Redesigning a minibinder against a YlbF family regulator

A helical surface that mixes nonpolar, aromatic and charged side chains poses a double problem: a binder must fit its shape and also compensate any polar groups that it takes out of water. Here that surface belongs to a YlbF family regulator from Vallitalea, possibly one domain of it, and the binder has 91 residues in four helices. All structures and binding outcomes are predictions, with no experimental affinity data behind them.

Target: MDIEKKTMEIINLIKNTEEFKNAKDIRSRILKDANLTAMIKNFQSRQAELYRRNLPPQQMELEMKKIADNFERMSSNTIIKDYAQAVQQVQGIIYNSNMTILESIDEELNI

Starting binder: PEEKKEKALKLILEAVEKFKKNPDNPGEVIKVLMKLKEYYESGDLPPSEFLEALSIFAKAVRKAKKKSKSGKIILKIIQMFIISVLYDYLS

A model of the two together, with the target as the first chain:
Amino acid sequence: MDIEKKTMEIINLIKNTEEFKNAKDIRSRILKDANLTAMIKNFQSRQAELYRRNLPPQQMELEMKKIADNFERMSSNTIIKDYAQAVQQVQGIIYNSNMTILESIDEELNI
Amino acid sequence: PEEKKEKALKLILEAVEKFKKNPDNPGEVIKVLMKLKEYYESGDLPPSEFLEALSIFAKAVRKAKKKSKSGKIILKIIQMFIISVLYDYLS
């Protein structure tokens, strides 16, 4: 219960950051471009297809590398690159905002 | 919903232990992350809890072996998951 409340407070704070607003703005630019939207949707679809196959560990690693390489090729487009960078900044905020909660979980779970 | 949150925490613990035990073999860790994503996509795990679980694991990877080849791959996969979740969630 306390963790759920802290999680919601952190998510609400993240939504109000400039990093999150920037990611949302770039996403709006992607939505206005049918080709970029299709690229993102294809990227998501390939991930979904992969986990349904229940591949052995070595094959799963190889297939995930192919998806990662495809994403790197997508990042040659400036708008996609900017989106990935914005998401990375949001990830950094999530990581930093959760440090106290993560430390409490680590102590309780001996991680 | 609470039962499934417990399952997500157990999966993260499993992923952390597999990474610590054999950091140069990311395939097993990747499979656990994919199972966690399945819980999110089936609706069993809310977006906020999925993002939190990914942050916990990313922290563990960064503390242990963030510059290793396997650590870099795992962190990139987590980024890809976050990109997908935020793309859907920001709508």
């Amino acid at each position: 219960m306390d963790i759920e409340k802290k999680t919601m407070e952190i998510i609400n704070l993240i939504k109000n950051t400039e990093e999150f607003k920037n990611a949302k703005d770039i996403r709006s630019r992607i939505l206005k471009d049918a080709n970029l939207t299709a690229m993102i949707k294809n990227f998501q679809s390939r991930q979904a297809e992969l986990y349904r196959r229940n591949l052995p560990p070595q094959q799963m690693e190889l297939e995930m590398k192919k998806i990662a390489d495809n994403f790197e090729r997508m990042s040659s487009n400036t708008i996609i690159k900017d989106y990935a960078q914005a998401v990375q900044q949001v990830q950094g905020i999530i990581y930093n905002s959760n440090m106290t909660i993560l430390e409490s979980i680590d102590e309780e779970l001996n991680i | 919903p609470e039962e499934k949150k417990e399952k997500a925490l157990k999966l993260i613990l499993e992923a952390v232990e597999k990474f610590k035990k054999n950091p140069d073999n990311p395939g097993e860790v990747i499979k656990v992350l994919m199972k966690l994503k399945e819980y999110y996509e089936s609706g069993d795990l809310p977006p906020s809890e999925f993002l939190e679980a990914l942050s916990i694991f990313a922290k563990a990877v960064r503390k242990a072996k963030k510059k290793s080849k396997s650590g870099k791959i795992i962190l990139k996969i987590i980024q890809m998951f976050i990109i997908s979740v935020l793309y859907d969630y920001l709508s």

Each design makes replacements in the working design, the best binder so far, and is compared with it.

1. Y87W enlarges a tyrosine in binder helix 4 that rests against target R27, I40 and Y83, with backbone hydrogen bonds to R27 and Y83. The mutant is classified as reducing predicted affinity and is set aside. No reliable bound structure emerges, so contacts cannot explain why the larger ring fares poorly in this sequence.

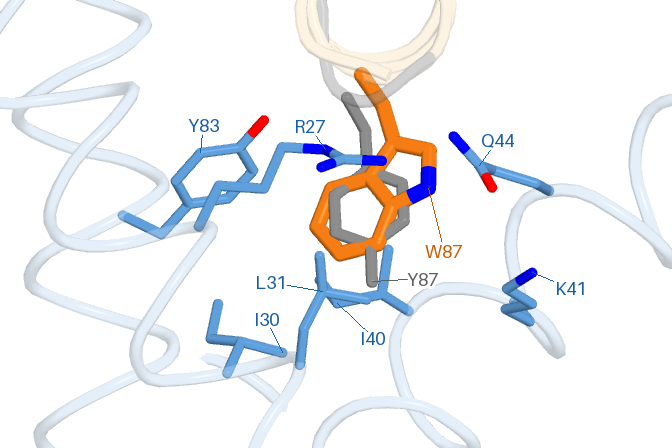
Y87W near target R27, I40 and Y83, with the old side chain gray, the new one orange and target residues blue. Dashes in these pictures mark polar contacts in a single prediction; the text follows the consensus of the predictions, so the two can differ.

2. F81W replaces a helix 4 phenylalanine that touches target M64. Judged against the working design, it confers diminished predicted binding. The complex is too uncertain to inspect, but the broader indole may fit badly beside the methionine.

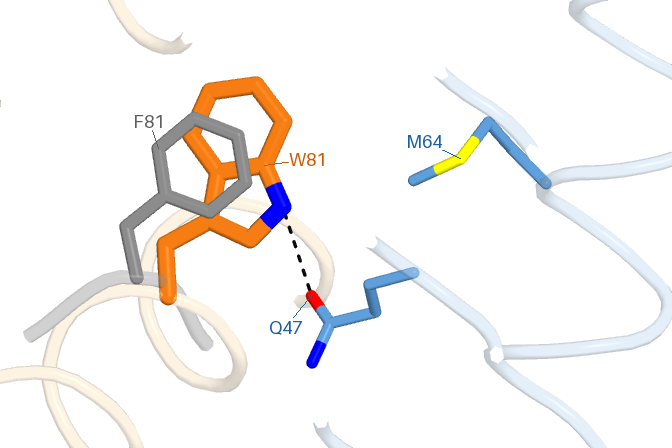
F81W with target Q47 and M64.

3. P26N/G27N/F81S/Y89Q puts polar residues in both helices 2 and 4. Binder P26 touches target E61, G27 grazes target P57 and E61, F81 meets target M64, and Y89 meets target K15. The combination seems to hurt predicted binding, and its placement is uncertain. Losing two aromatic rings may be costly, although no single replacement can be blamed.

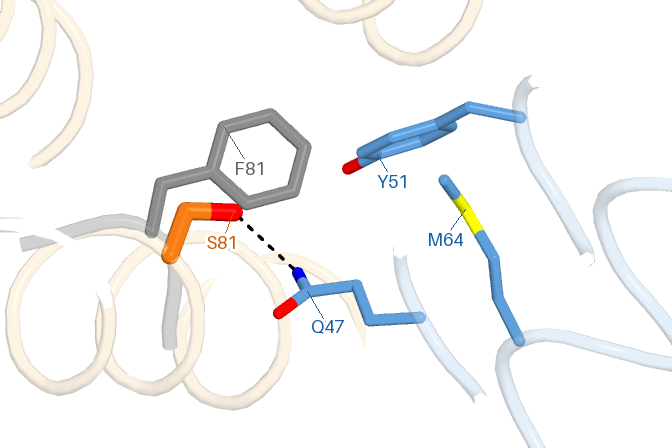
F81S with target Q47, Y51 and M64.

4. Y87D substitutes a short, charged side chain for the ring lying against target R27, I40 and Y83. The predicted effect is strongly affinity-reducing, with no dependable docking arrangement. Aspartate could in principle pair with the arginine, but it probably cannot make up for the ring's nonpolar surface.

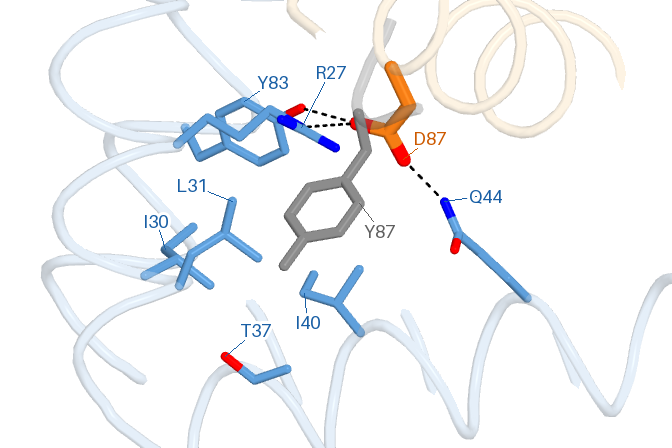
Y87D with target R27, I30, L31, I40 and Y83.

5. I56E alters a helix 3 isoleucine that contacts target L102 and I105. Relative to the working design, computed binding is diminished, and the binder finds no convincing position. A carboxylate among these hydrocarbon side chains would probably lose hydration without gaining a partner.

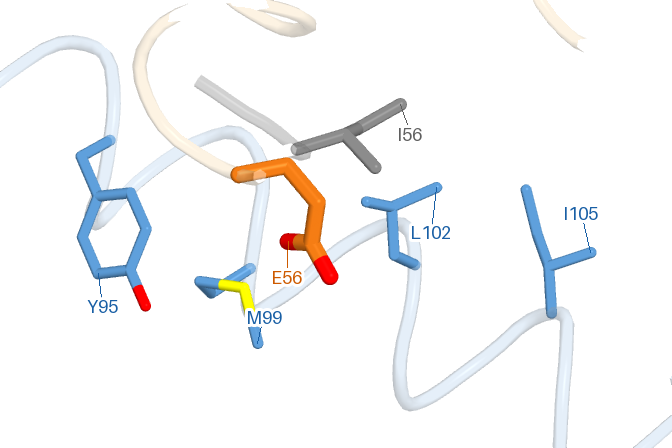
I56E with target Y95, M99, L102 and I105.

6. K20V/M80S replaces a helix 1 lysine that only brushes target I111 and a helix 4 methionine nestled against target F43, I67 and A68. The pair seems to hurt predicted binding severely and yields no trustworthy complex. A cavity left by the small, polar serine is a plausible cause, but neither replacement is tested alone.

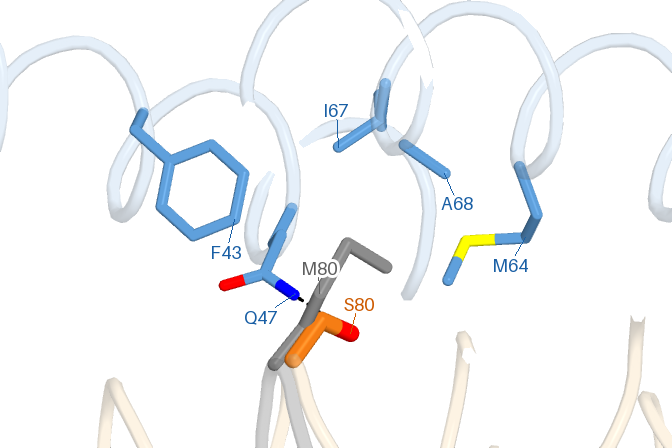
M80S with target F43, M64, I67 and A68.

7. I77L moves a branch point in a helix 4 side chain that touches target M64. The mutant is classed as sharply reducing predicted affinity, and its bound geometry is unresolved. Since the two residues are isomers of similar hydrophobicity, shape or helix packing probably matters here.

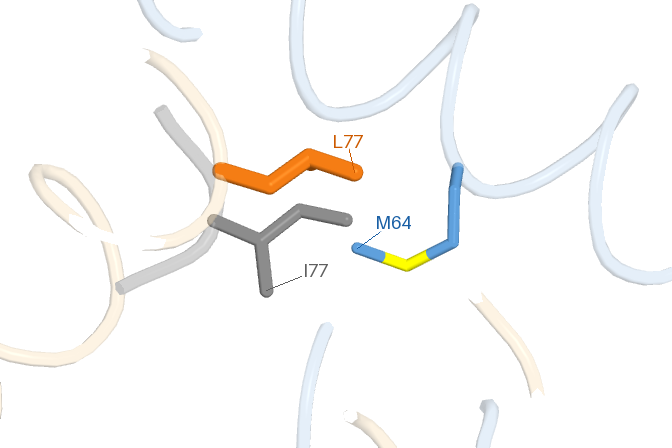
I77L with target M64.

8. I83F puts a ring in place of the helix 4 isoleucine that meets target F71, Y83, A84 and V87. Against the working design, it confers improved predicted binding and is carried forward. The phenylalanine gives up target V87 but keeps the others and reaches target I40, F43, M74 and I80. It apparently fills a hydrophobic pocket that isoleucine only partly occupies.

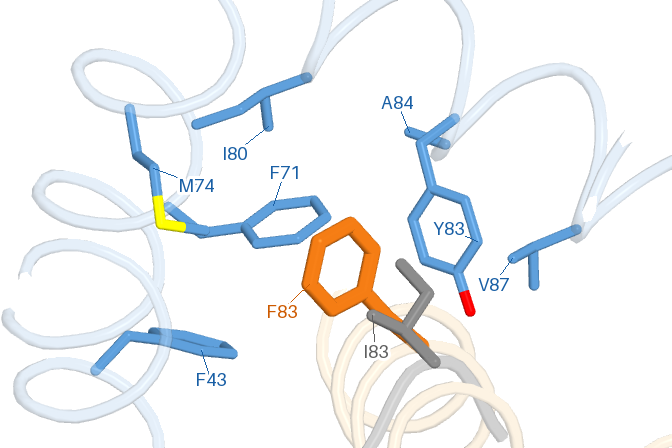
I83F with target F43, F71, M74, I80, Y83, A84 and V87.

9. Y87W is now made alongside binder F83, where the tyrosine still touches target R27, I40 and Y83. It seems to help predicted binding and joins the working design. Tryptophan retains those contacts and the backbone hydrogen bonds, and extends to target I30 and L31. The same replacement fared worse in design 1, so its value depends on F83. That residue, one helical turn away, may seat the helix so that the indole fits.

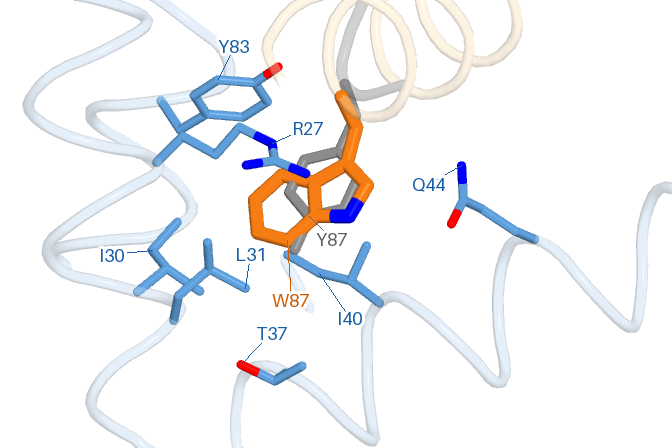
Y87W with target R27, I30, L31, I40 and Y83.

10. I73L exchanges isomers at a helix 4 position touching target K65. The computed classification is affinity-neutral, and the working design stands. Leucine keeps the contact, perhaps because a flexible lysine accommodates either shape.

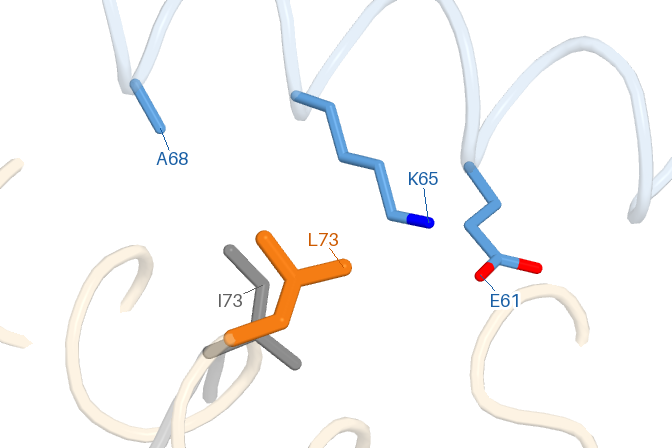
I73L with target E61, K65 and A68.

11. E38Q removes the charge from a helix 2 glutamate lying against target Y51. It confers no appreciable change in predicted binding and is not kept. Glutamine only skims the tyrosine, suggesting that neither the charge nor the contact contributes much.

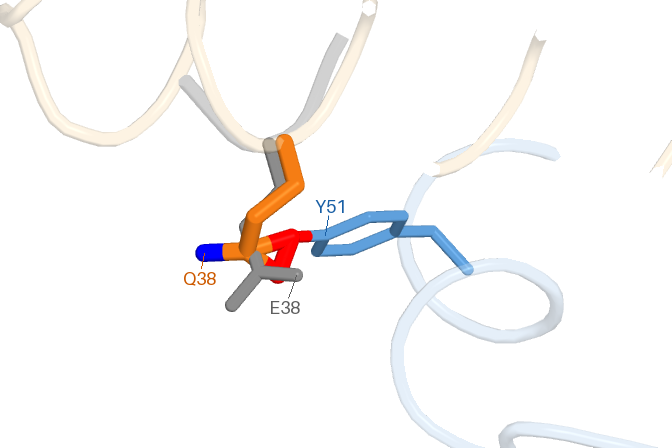
E38Q with target Y51.

12. E49K reverses the charge of a helix 3 residue that scarcely reaches target T7. It seems neutral for predicted binding and is left out. Lysine makes fuller contact with the threonine, but the position is probably too peripheral for this to matter.

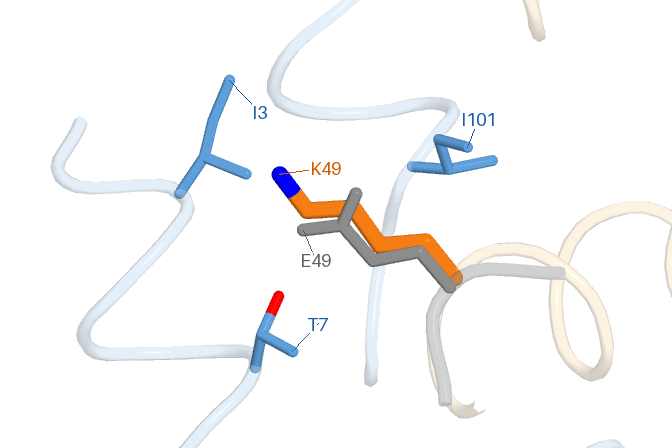
E49K with target I3, T7 and I101.

13. P26L replaces the helix 2 proline beside target E61. The mutant is predicted to be affinity-neutral and is not adopted. Leucine keeps the contact, and the backbone of binder G27 gains a hydrogen bond to target E61. That bond may do little more than replace one to water.

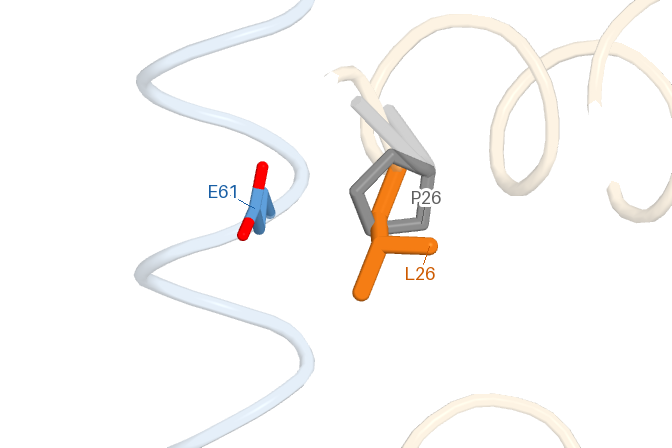
P26L with target E61.

14. M34V/I73L/Q79K/I82V spans helices 2 and 4. Binder M34 touches target Y51 and M64, I73 touches target K65, Q79 touches target F71 and Q88, and I82 touches target V87 and Q91. Together the replacements confer improved predicted binding, and all are carried forward. The new residues keep target Y51, K65, Q88 and Q91, respectively, and shed the other contacts. Elsewhere, binder L13 reaches target L109, K37 reaches target Y51, and the L51 backbone hydrogen-bonds to target Q91. The binder may settle better as a whole. I73L alone was neutral, and the others cannot be separated.

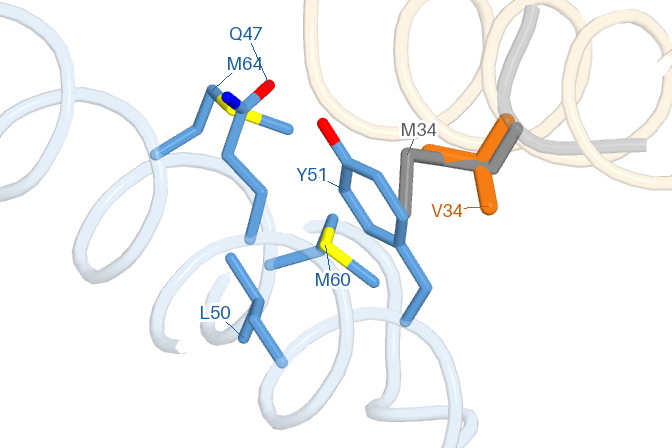
M34V with target L50, Y51, M60 and M64.

15. P26S/E52S/L86F/Y89E changes residues that contact, in order, target E61, N98, V87 with V90, and K15 with F20. The set seems to leave predicted binding about the same and is not retained. The serines hydrogen-bond to target E61 and N98, and binder F86 keeps both valines while adding a backbone hydrogen bond to target Y83. Binder E89 has no stable partner, so gains and losses may cancel.

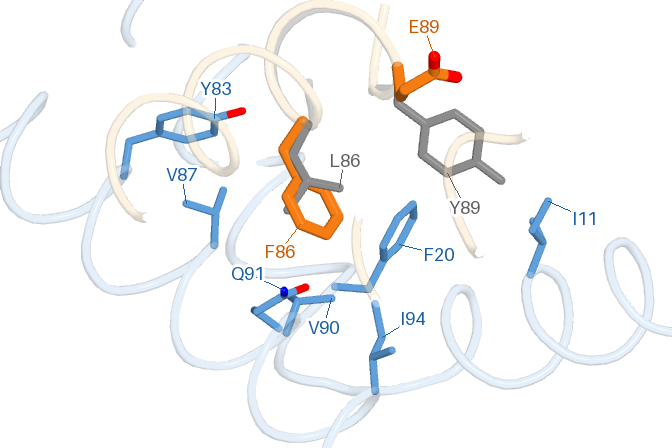
L86F and Y89E with target F20, Y83, V87 and V90.

16. S91N lengthens the binder's terminal residue, which lightly touches target R27. Its predicted class is affinity-neutral, so serine stays. Asparagine lies more fully against the arginine, but a contact at a presumably mobile chain end may be worth little.

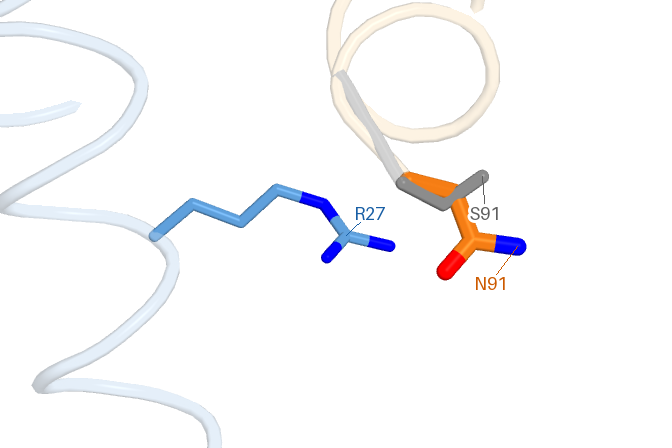
S91N with target R27.

17. K37Y/S48L replaces a helix 2 lysine against target Y51 and a helix 3 serine against target I11. Compared with the working design, the pair confers improved predicted binding and is adopted. Binder Y37 sets a ring against target Y51, while L48 spans target I11 and M99. Both plausibly bury more nonpolar surface, although their shares of the gain are unknown.

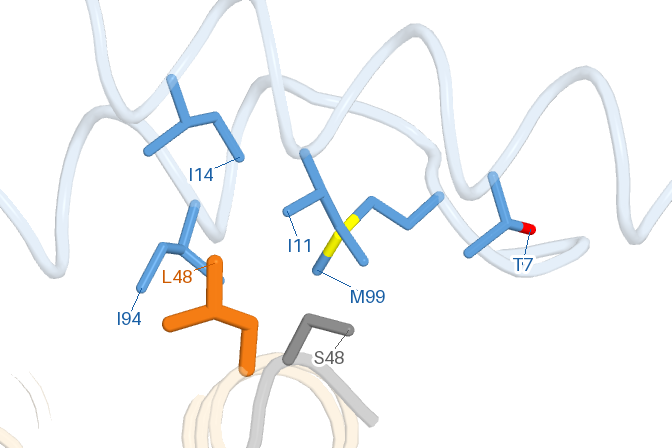
S48L with target T7, I11, I14 and M99.

18. E38Q is made again, now next to binder Y37, where the glutamate only grazes target Y51. It seems neutral for modelled binding and is not kept. Glutamine hydrogen-bonds to the backbone of target Y51, while binder K59 loses packing against target D106. As in design 11, the choice of acid or amide appears unimportant.

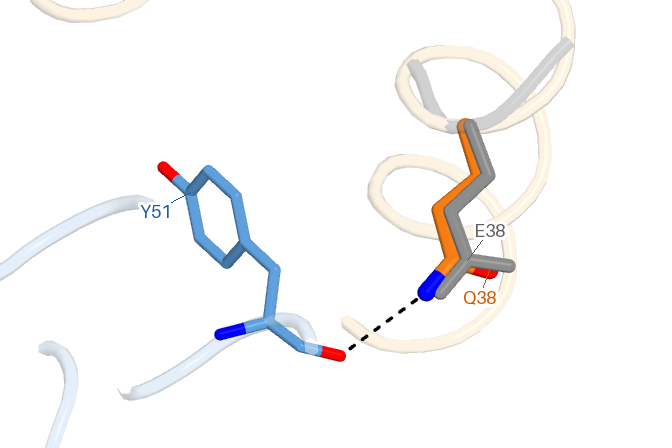
E38Q with target Y51.

19. E52F/I56E alters two helix 3 residues. Binder E52 lies against target M99 and T100, hydrogen-bonding to T100 and the M99 backbone, while I56 touches target L102. The mutant is classified as reducing predicted affinity and is set aside. Binder F52 contacts target N98 without those bonds, and E56 leaves target L102, only brushing Y95 and M99. Design 5 makes I56E a likely contributor, while the separate effect of E52F is unknown.

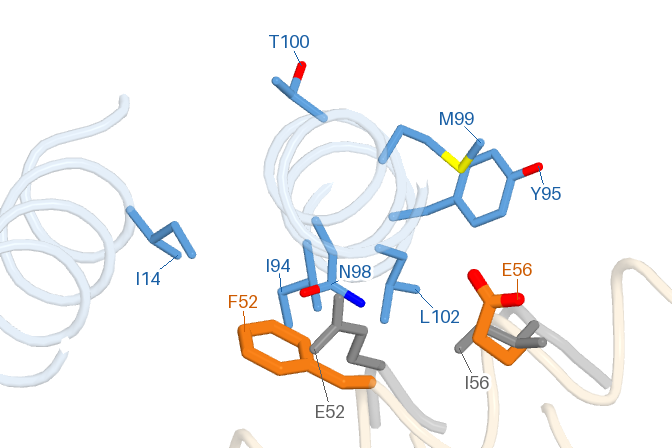
E52F and I56E with target Y95, N98, M99, T100 and L102.

The best binder is design 17, which carries M34V/K37Y/S48L/I73L/Q79K/I82V/I83F/Y87W. Its predicted binding is far better than that of the starting binder, and its interface is modelled with confidence.

Final binder: PEEKKEKALKLILEAVEKFKKNPDNPGEVIKVLVKLYEYYESGDLPPLEFLEALSIFAKAVRKAKKKSKSGKLILKIIKMFVFSVLWDYLS

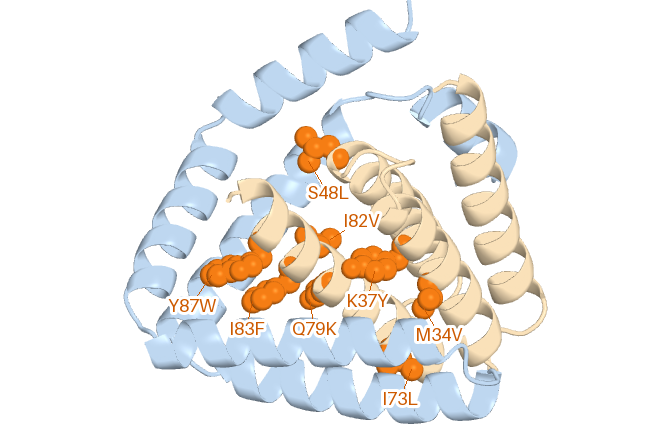
The final complex, with the target pale blue, the binder pale orange and side chains that differ from the start as orange spheres.

For this target, the predictions favor a hydrophobic face on binder helix 4. Phenylalanine at 83 fills the pocket around target F71, M74 and I80, and with it in place, tryptophan at 87 reaches target I30 and L31. Isoleucine at 77 and phenylalanine at 81 are preferred to the alternatives tried. Methionine at 80, against target F43 and I67, also appears worth keeping, though it was replaced only as part of a pair.

Beyond that helix, the predictions favor a nonpolar residue at binder 56 against target L102 and, as a pair, tyrosine at 37 and leucine at 48. Polar contacts border this core, including binder S84 with target Q47, D88 with target Q44, and the salt bridges of K59 and K76 with target D106 and E72, although none is tested directly. Binder positions 26, 38, 49, 73 and 91 tolerate the single replacements tried, with little to gain. The predictions argue against acidic residues at 56 or 87, and against assuming that a conservative replacement is safe or that one behaves alike in every background.